Biochemist: The target is a MarR family DNA-binding transcriptional regulator from Nevskiaceae.

Target sequence: MPAKPPAPGFVSLVFEISRLYRLSFGRRAQHLKLTQPQSLALAAIAREPGLTQASLAEKLEVHPVTVTQLIDRLERSGWVSRESHENDRRAFRLHLTEQADPILSKLWALAREARAEAMRGLSEQEQQQLESLLLRVKANLLAEDASPRTRTRAG

Starting minibinder: SDDDITDEELVWLWYAVKQLFEDALAELVKGKGLDDDTFRALAREAIRRARRELAKLRPGPRRREVIEEMLQMVREMYGLD

Predicted structure:
Amino acid sequence: MPAKPPAPGFVSLVFEISRLYRLSFGRRAQHLKLTQPQSLALAAIAREPGLTQASLAEKLEVHPVTVTQLIDRLERSGWVSRESHENDRRAFRLHLTEQADPILSKLWALAREARAEAMRGLSEQEQQQLESLLLRVKANLLAEDASPRTRTRAG
Amino acid sequence: SDDDITDEELVWLWYAVKQLFEDALAELVKGKGLDDDTFRALAREAIRRARRELAKLRPGPRRREVIEEMLQMVREMYGLD
């Protein structure tokens, strides 16, 4: 008898949650005249000042060429500056300006609203347990990816 | 088999839709300084290109419906409606 497919489980839940949360955050930020990638870019730079454009592209799951265009537009709005460096222009480091402070305050409030809605009905202990378990899973995946002798089997 | 797409297949389909859109958009915007209207026009073209590539896979009716929902989500992400 053919094996039953795995229950729709961990992988699809993590992906769906990430996608739905990003859409929820982006919809809430729409009134600020920001696209979803722009909102996520501002939030990422706020959490990690000095982030490179390459790292930002990975975090947003947006093509690096497109990230350049998004950053150009945020820079024209006065919210983001590129720290021109040094030895490698491809490693521009991104910073928020003081002009971004009001929009960031609004984005943080929207992020809290989105998180609260997603967690509705969970106790504080359940929320802490969920986060703790997810961090353990993340650590396992990071350890596998960091192995210098791991070979790619893809294609 | 009520023929539903499993959640795992749904995840992989989203990645395919996103990858095709992202690659098309990057190609269209490469090397340009763009205002918002032009960027959005190119993003709409990137959606059309992604749709054409996905159609080449000849998806069944259920997968086609899901693909169109995913393309609509991309439109919403970029404010194209």

Structural biologist: All structures and outcomes here are computed predictions, with no laboratory measurement behind them.

Biochemist: What happens with E22Q, L25M and A26V in the binder's first helix?

Structural biologist: Predicted binding is much weaker. In the starting design, Glu22 touches the target's Val62 and hydrogen-bonds to its His63 backbone, Leu25 rests against its Thr66, and Ala26 meets its His63 and Val65. The variant has no reliable placement. Branched valine may crowd that patch, but the three effects cannot be separated.

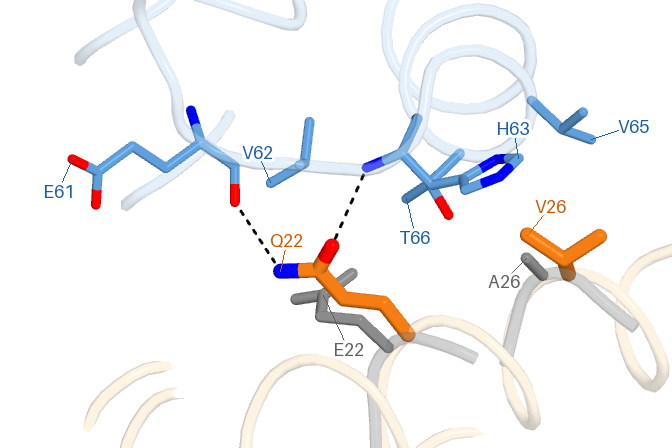
E22Q and A26V near the target's Val62, His63 and Val65, with old side chains gray, new ones orange and target residues blue. Dashes in these pictures mark polar contacts in a single prediction; some don't hold up in repeat predictions, and the text doesn't count them.

Biochemist: And A26Q alone?

Structural biologist: That also greatly reduces predicted binding and leaves the complex uncertain. Alanine offers the target's His63 and Val65 just a methyl group. Since both larger replacements appear in much weaker variants, I infer that space here is tight.

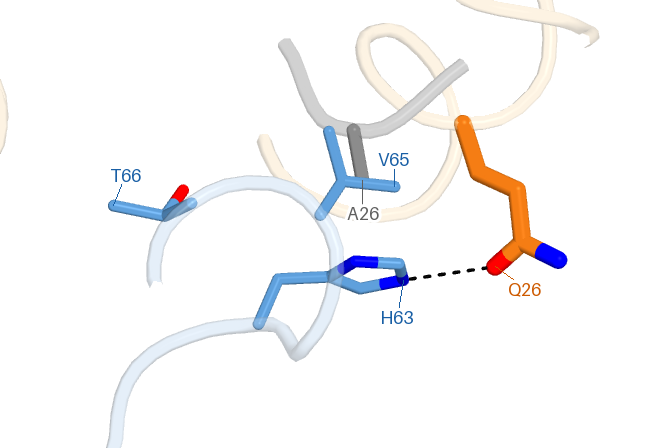
A26Q beside the target's His63, Val65 and Thr66.

Biochemist: What about E22D by itself?

Structural biologist: Predicted binding is improved, making this the current lead. Aspartate keeps the charge on a shorter side chain. It gives up glutamate's hydrogen bond and only brushes the target's Glu61, Val62 and His63, so the contacts do not explain the gain.

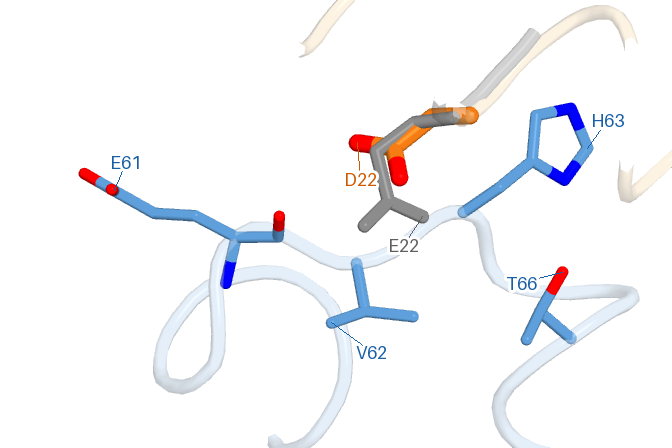
E22D beside the target's Glu61, Val62 and His63.

Biochemist: How does Q19D fare, in the same helix?

Structural biologist: It gives weaker predicted binding than the current lead, so Gln19 stays. The mutation adds a negative charge, but neither side chain consistently touches the target, leaving the cause unclear.

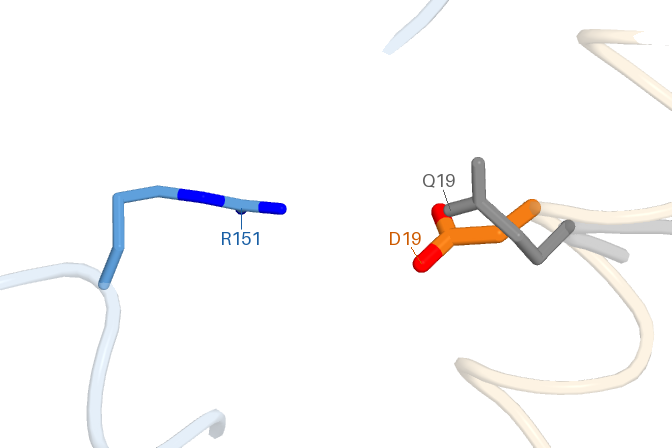
Q19D with the target's Arg151.

Biochemist: Suppose we combine Y15M, V29S and M77L.

Structural biologist: Predicted binding is sharply reduced. In the current lead, Tyr15 grazes the target's Glu61, Val29 lies against its Gln69, and Met77, in the third helix, lies against its Gln36. The last two also make backbone hydrogen bonds to those partners. No dependable arrangement emerges for the variant; serine's smaller surface or leucine's branching could spoil the fit.

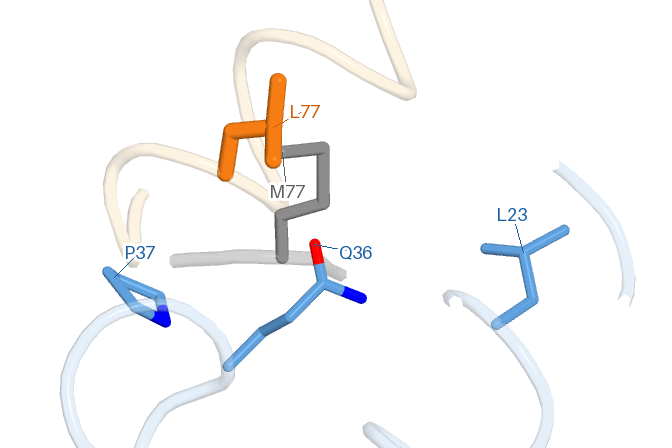
M77L near the target's Leu23, Gln36 and Pro37.

Biochemist: What do D7Q and E8R do, early in the first helix?

Structural biologist: They make predicted binding far weaker, with no trustworthy binding position. Asp7 only skims the target's Ser12, and Glu8 has no regular partner. The charge changes considerably, but such sparse contacts cannot account for the loss.

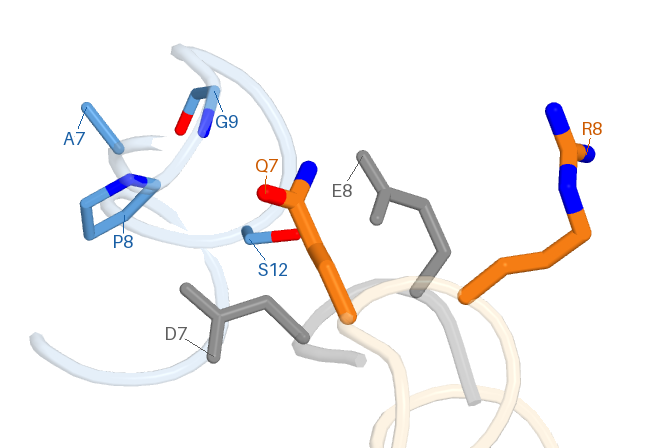
D7Q and E8R laid onto the earlier design's pose, near the target's Pro8 and Ser12.

Biochemist: And E8Q with V11A and W14F?

Structural biologist: Predicted binding is reduced. Position 8 still has no steady partner. Ala11 loses valine's light touch on the target's Phe15, while Phe14 keeps tryptophan's contact with that ring. Elsewhere, the binder's Leu34 loses a backbone hydrogen bond to the target's Arg76, and its Phe39 loses contact with Thr66. Smaller hydrophobic side chains may seat the binder less snugly.

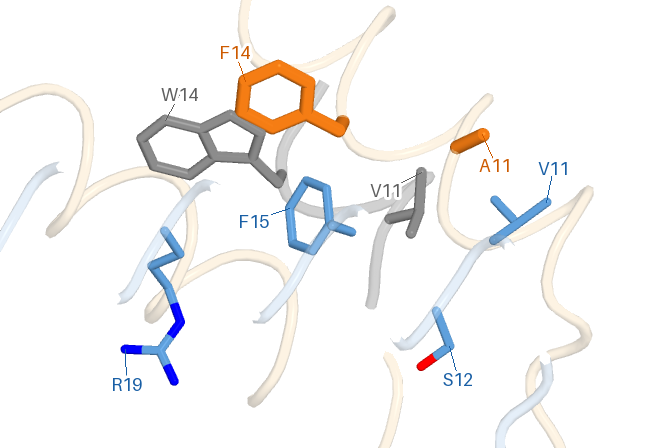
W14F and V11A near the target's Ser12, Phe15 and Arg19.

Biochemist: How about E8D and M73L?

Structural biologist: This variant has weaker predicted binding. Asp8, like glutamate, makes no lasting contact. In the third helix, Met73 touches the target's Arg19, and Leu73 reaches both Arg19 and Leu23. The added hydrophobic contact leaves the decline unexplained.

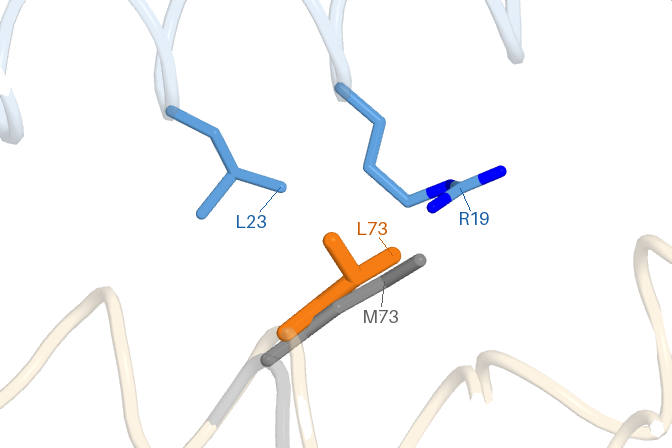
M73L beside the target's Arg19 and Leu23.

Biochemist: What comes of D7P, E8R and M73Q?

Structural biologist: Predicted binding is stronger, and all three enter the current lead. Pro7 grazes the target's Ser12 as aspartate did, and Arg8 has no steady partner. Gln73 hydrogen-bonds to the target's Arg19 and lies against its Leu23. An amide can accept a hydrogen bond from arginine, which leucine's side chain cannot, and proline is often tolerated near a helix's start. Either may contribute, but neither is isolated. E8R, also in an earlier, weaker variant, is evidently tolerable in this combination.

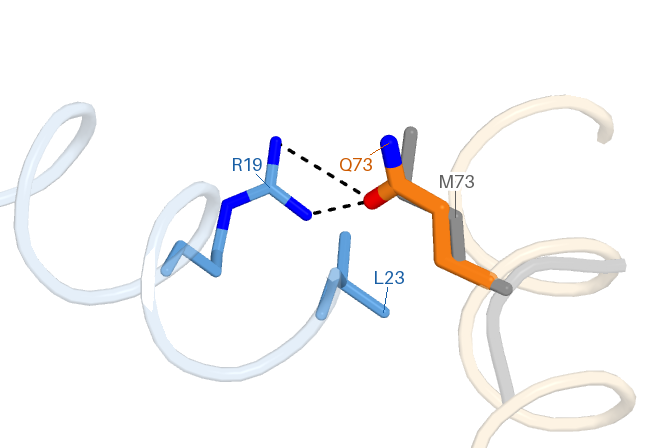
M73Q beside the target's Arg19 and Leu23.

Biochemist: What does Q19D do on this background?

Structural biologist: Here predicted binding is much reduced. Gln19 has no consistent contact, whereas Asp19 forms a salt bridge with the target's Arg47, with the binder docked differently. An attractive pair in another arrangement need not mean a better interface, and aspartate fares worse on both backgrounds.

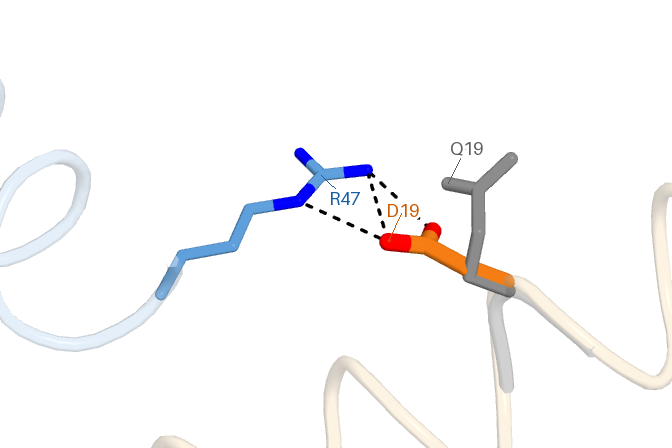
Q19D and the target's Arg47, with the old binder laid onto the new pose.

Biochemist: What about Y15F, with L34F in the loop after the first helix?

Structural biologist: The pair greatly weakens predicted binding. The binder shifts: position 15 trades the target's Phe15 for Arg47, and position 34 trades its Gln69 for contact and a backbone hydrogen bond with Arg136. The binder's Lys32 loses its backbone hydrogen bond to Gln69, and its Phe39 leaves Thr66. The missing tyrosine hydroxyl or the bulkier loop residue could be responsible.

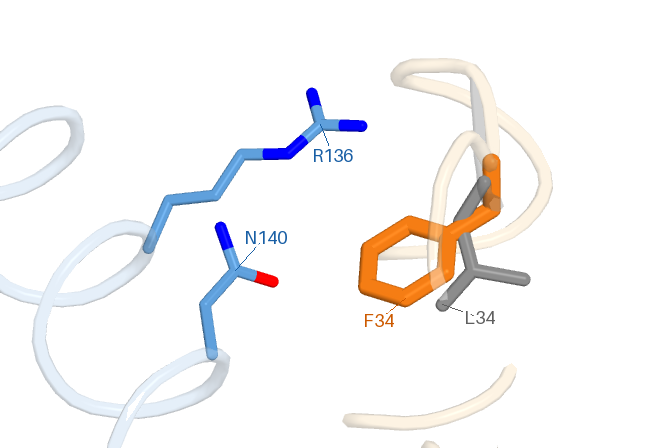
L34F near the target's Arg136 and Asn140, with the old binder laid onto the new pose.

Biochemist: And K18R with Q73M?

Structural biologist: Predicted binding is far weaker, and the binder's placement is unresolved. In the current lead, Lys18 hydrogen-bonds to the backbone of the target's Glu61. Arginine keeps the charge, but its broad tip may fit poorly there. Restoring methionine also removes the amide that bonds to the target's Arg19, so both changes are suspect.

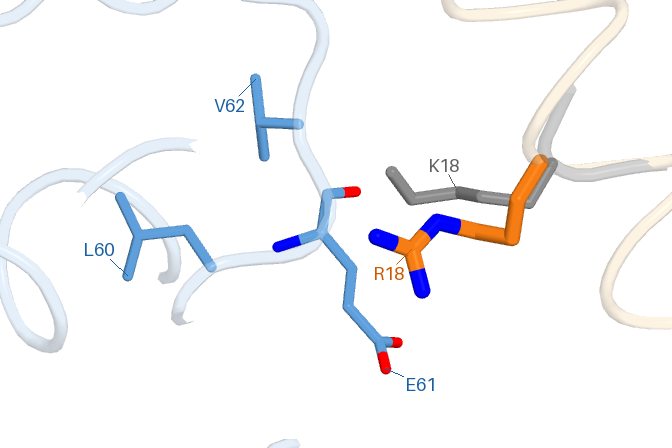
K18R laid onto the earlier design's pose, near the target's Leu60, Glu61 and Val62.

Biochemist: How do D23E and E76R turn out?

Structural biologist: Predicted binding is heavily reduced. Asp23 brushes the target's His63, while Glu76, in the third helix, makes a salt bridge with its Arg27 and a backbone hydrogen bond to its Gln30. Neither replacement holds a contact. The binder shifts, separating its Trp14, Phe39 and Gln73 from the target's Arg19, Thr66 and Leu23, respectively. Reversing the charge opposite Arg27 is a plausible cause, though not isolated.

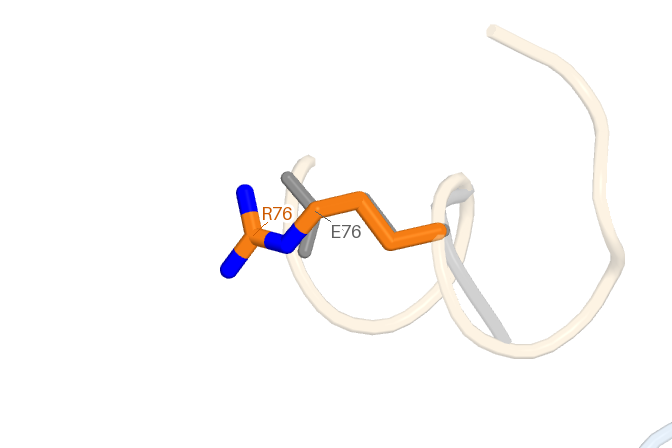
E76R with the old binder laid onto the new pose, with no target residue close enough to draw.

Biochemist: What happens with K30A and M70K?

Structural biologist: Predicted binding is improved, so both join the current lead. In the loop, Ala30 skims the target's Val65 just as lysine did. In the third helix, Met70 has no steady contact, while Lys70 sits near the target's Arg19, normally an unfavorable pairing of like charges. However, the binder's Pro7 gains contact with the target's Pro8, and its Val11 with Glu16. Better seating of the first helix may outweigh the repulsion.

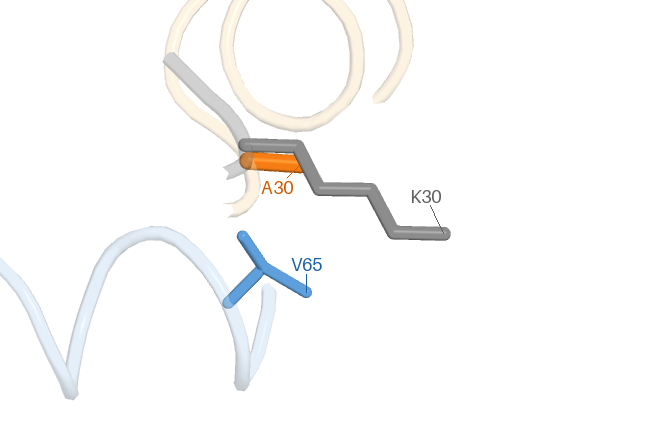
K30A beside the target's Val65.

Biochemist: And V11L, L25P and M77R together?

Structural biologist: They leave predicted binding much weaker, without a credible pose. In the current lead, Val11 nestles against the target's Ser12, Phe15 and Glu16, Leu25 against its Thr66, and Met77 against its Gln36. Leucine adds bulk, proline tends to disrupt a helix midway, and arginine brings charge into a packing site. Any could contribute.

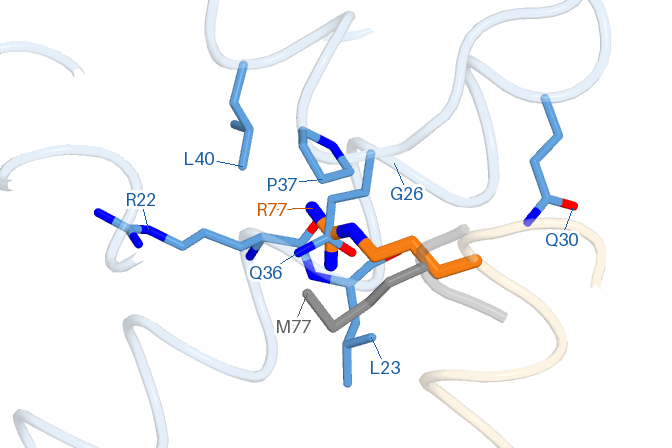
M77R laid onto the earlier design's pose, near the target's Leu23, Gln30, Gln36 and Pro37.

Biochemist: What about K18N, F39Y and Y78F?

Structural biologist: Predicted binding is greatly reduced, and no convincing complex forms. Asparagine may be too short to reach the target's Glu61 backbone as lysine does. Phe39, in the second helix, gains a hydroxyl where it meets the target's Thr66 and Gln69, while Tyr78, in the third, loses one beside its Pro37. The effects cannot be disentangled.

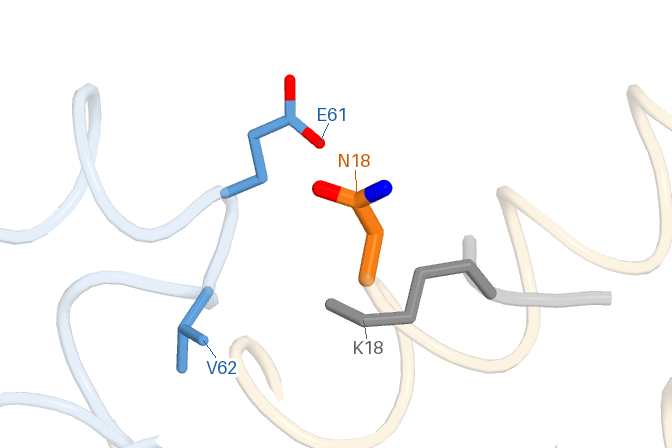
K18N laid onto the earlier design's pose, near the target's Glu61 and Val62.

Biochemist: Which design is best overall?

Structural biologist: The current lead, carrying D7P, E8R, E22D, K30A, M70K and M73Q. Its predicted binding is much stronger than the starting design's, and its interface is modelled confidently.

Final sequence: SDDDITPRELVWLWYAVKQLFDDALAELVAGKGLDDDTFRALAREAIRRARRELAKLRPGPRRREVIEEKLQQVREMYGLD

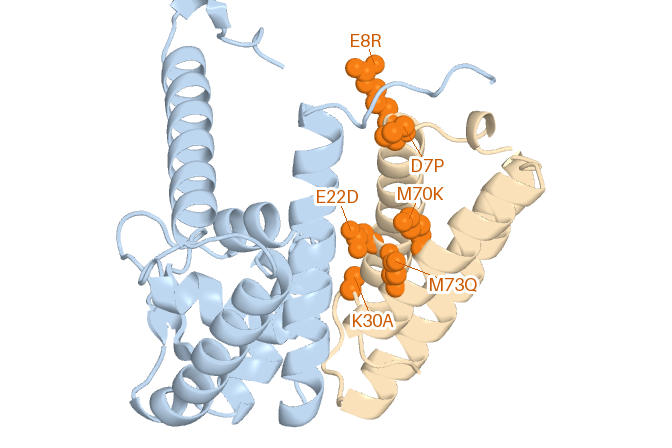
The whole final complex, with the target pale blue, the binder pale orange and side chains that differ from the start as orange spheres.

Biochemist: So what does this target want from a binder?

Structural biologist: The predictions favor hydrophobic and aromatic side chains across several patches. The binder's Pro7, Val11, Trp14 and Tyr15 cover the target's Pro8, Phe15 and Arg19. Its Leu25, Val29, Leu34 and Phe39 gather around the target's Thr66 and Gln69, and its Met77 and Tyr78 meet Gln36 and Pro37.

Polar partners complete the modelled fit. The binder's Tyr15 and Lys18 hydrogen-bond to the target's Glu61, its acidic Asp36 and Glu76 pair with Arg73 and Arg27, and its Gln73 offers an amide to Arg19.

Single mutations support a small residue at binder position 26, aspartate over glutamate at 22, and glutamine over aspartate at 19. Less certainly, since they come in combinations, the predictions disfavor positive charge at 76 or 77, proline at 25, a bulky ring at 34 and replacing Lys18.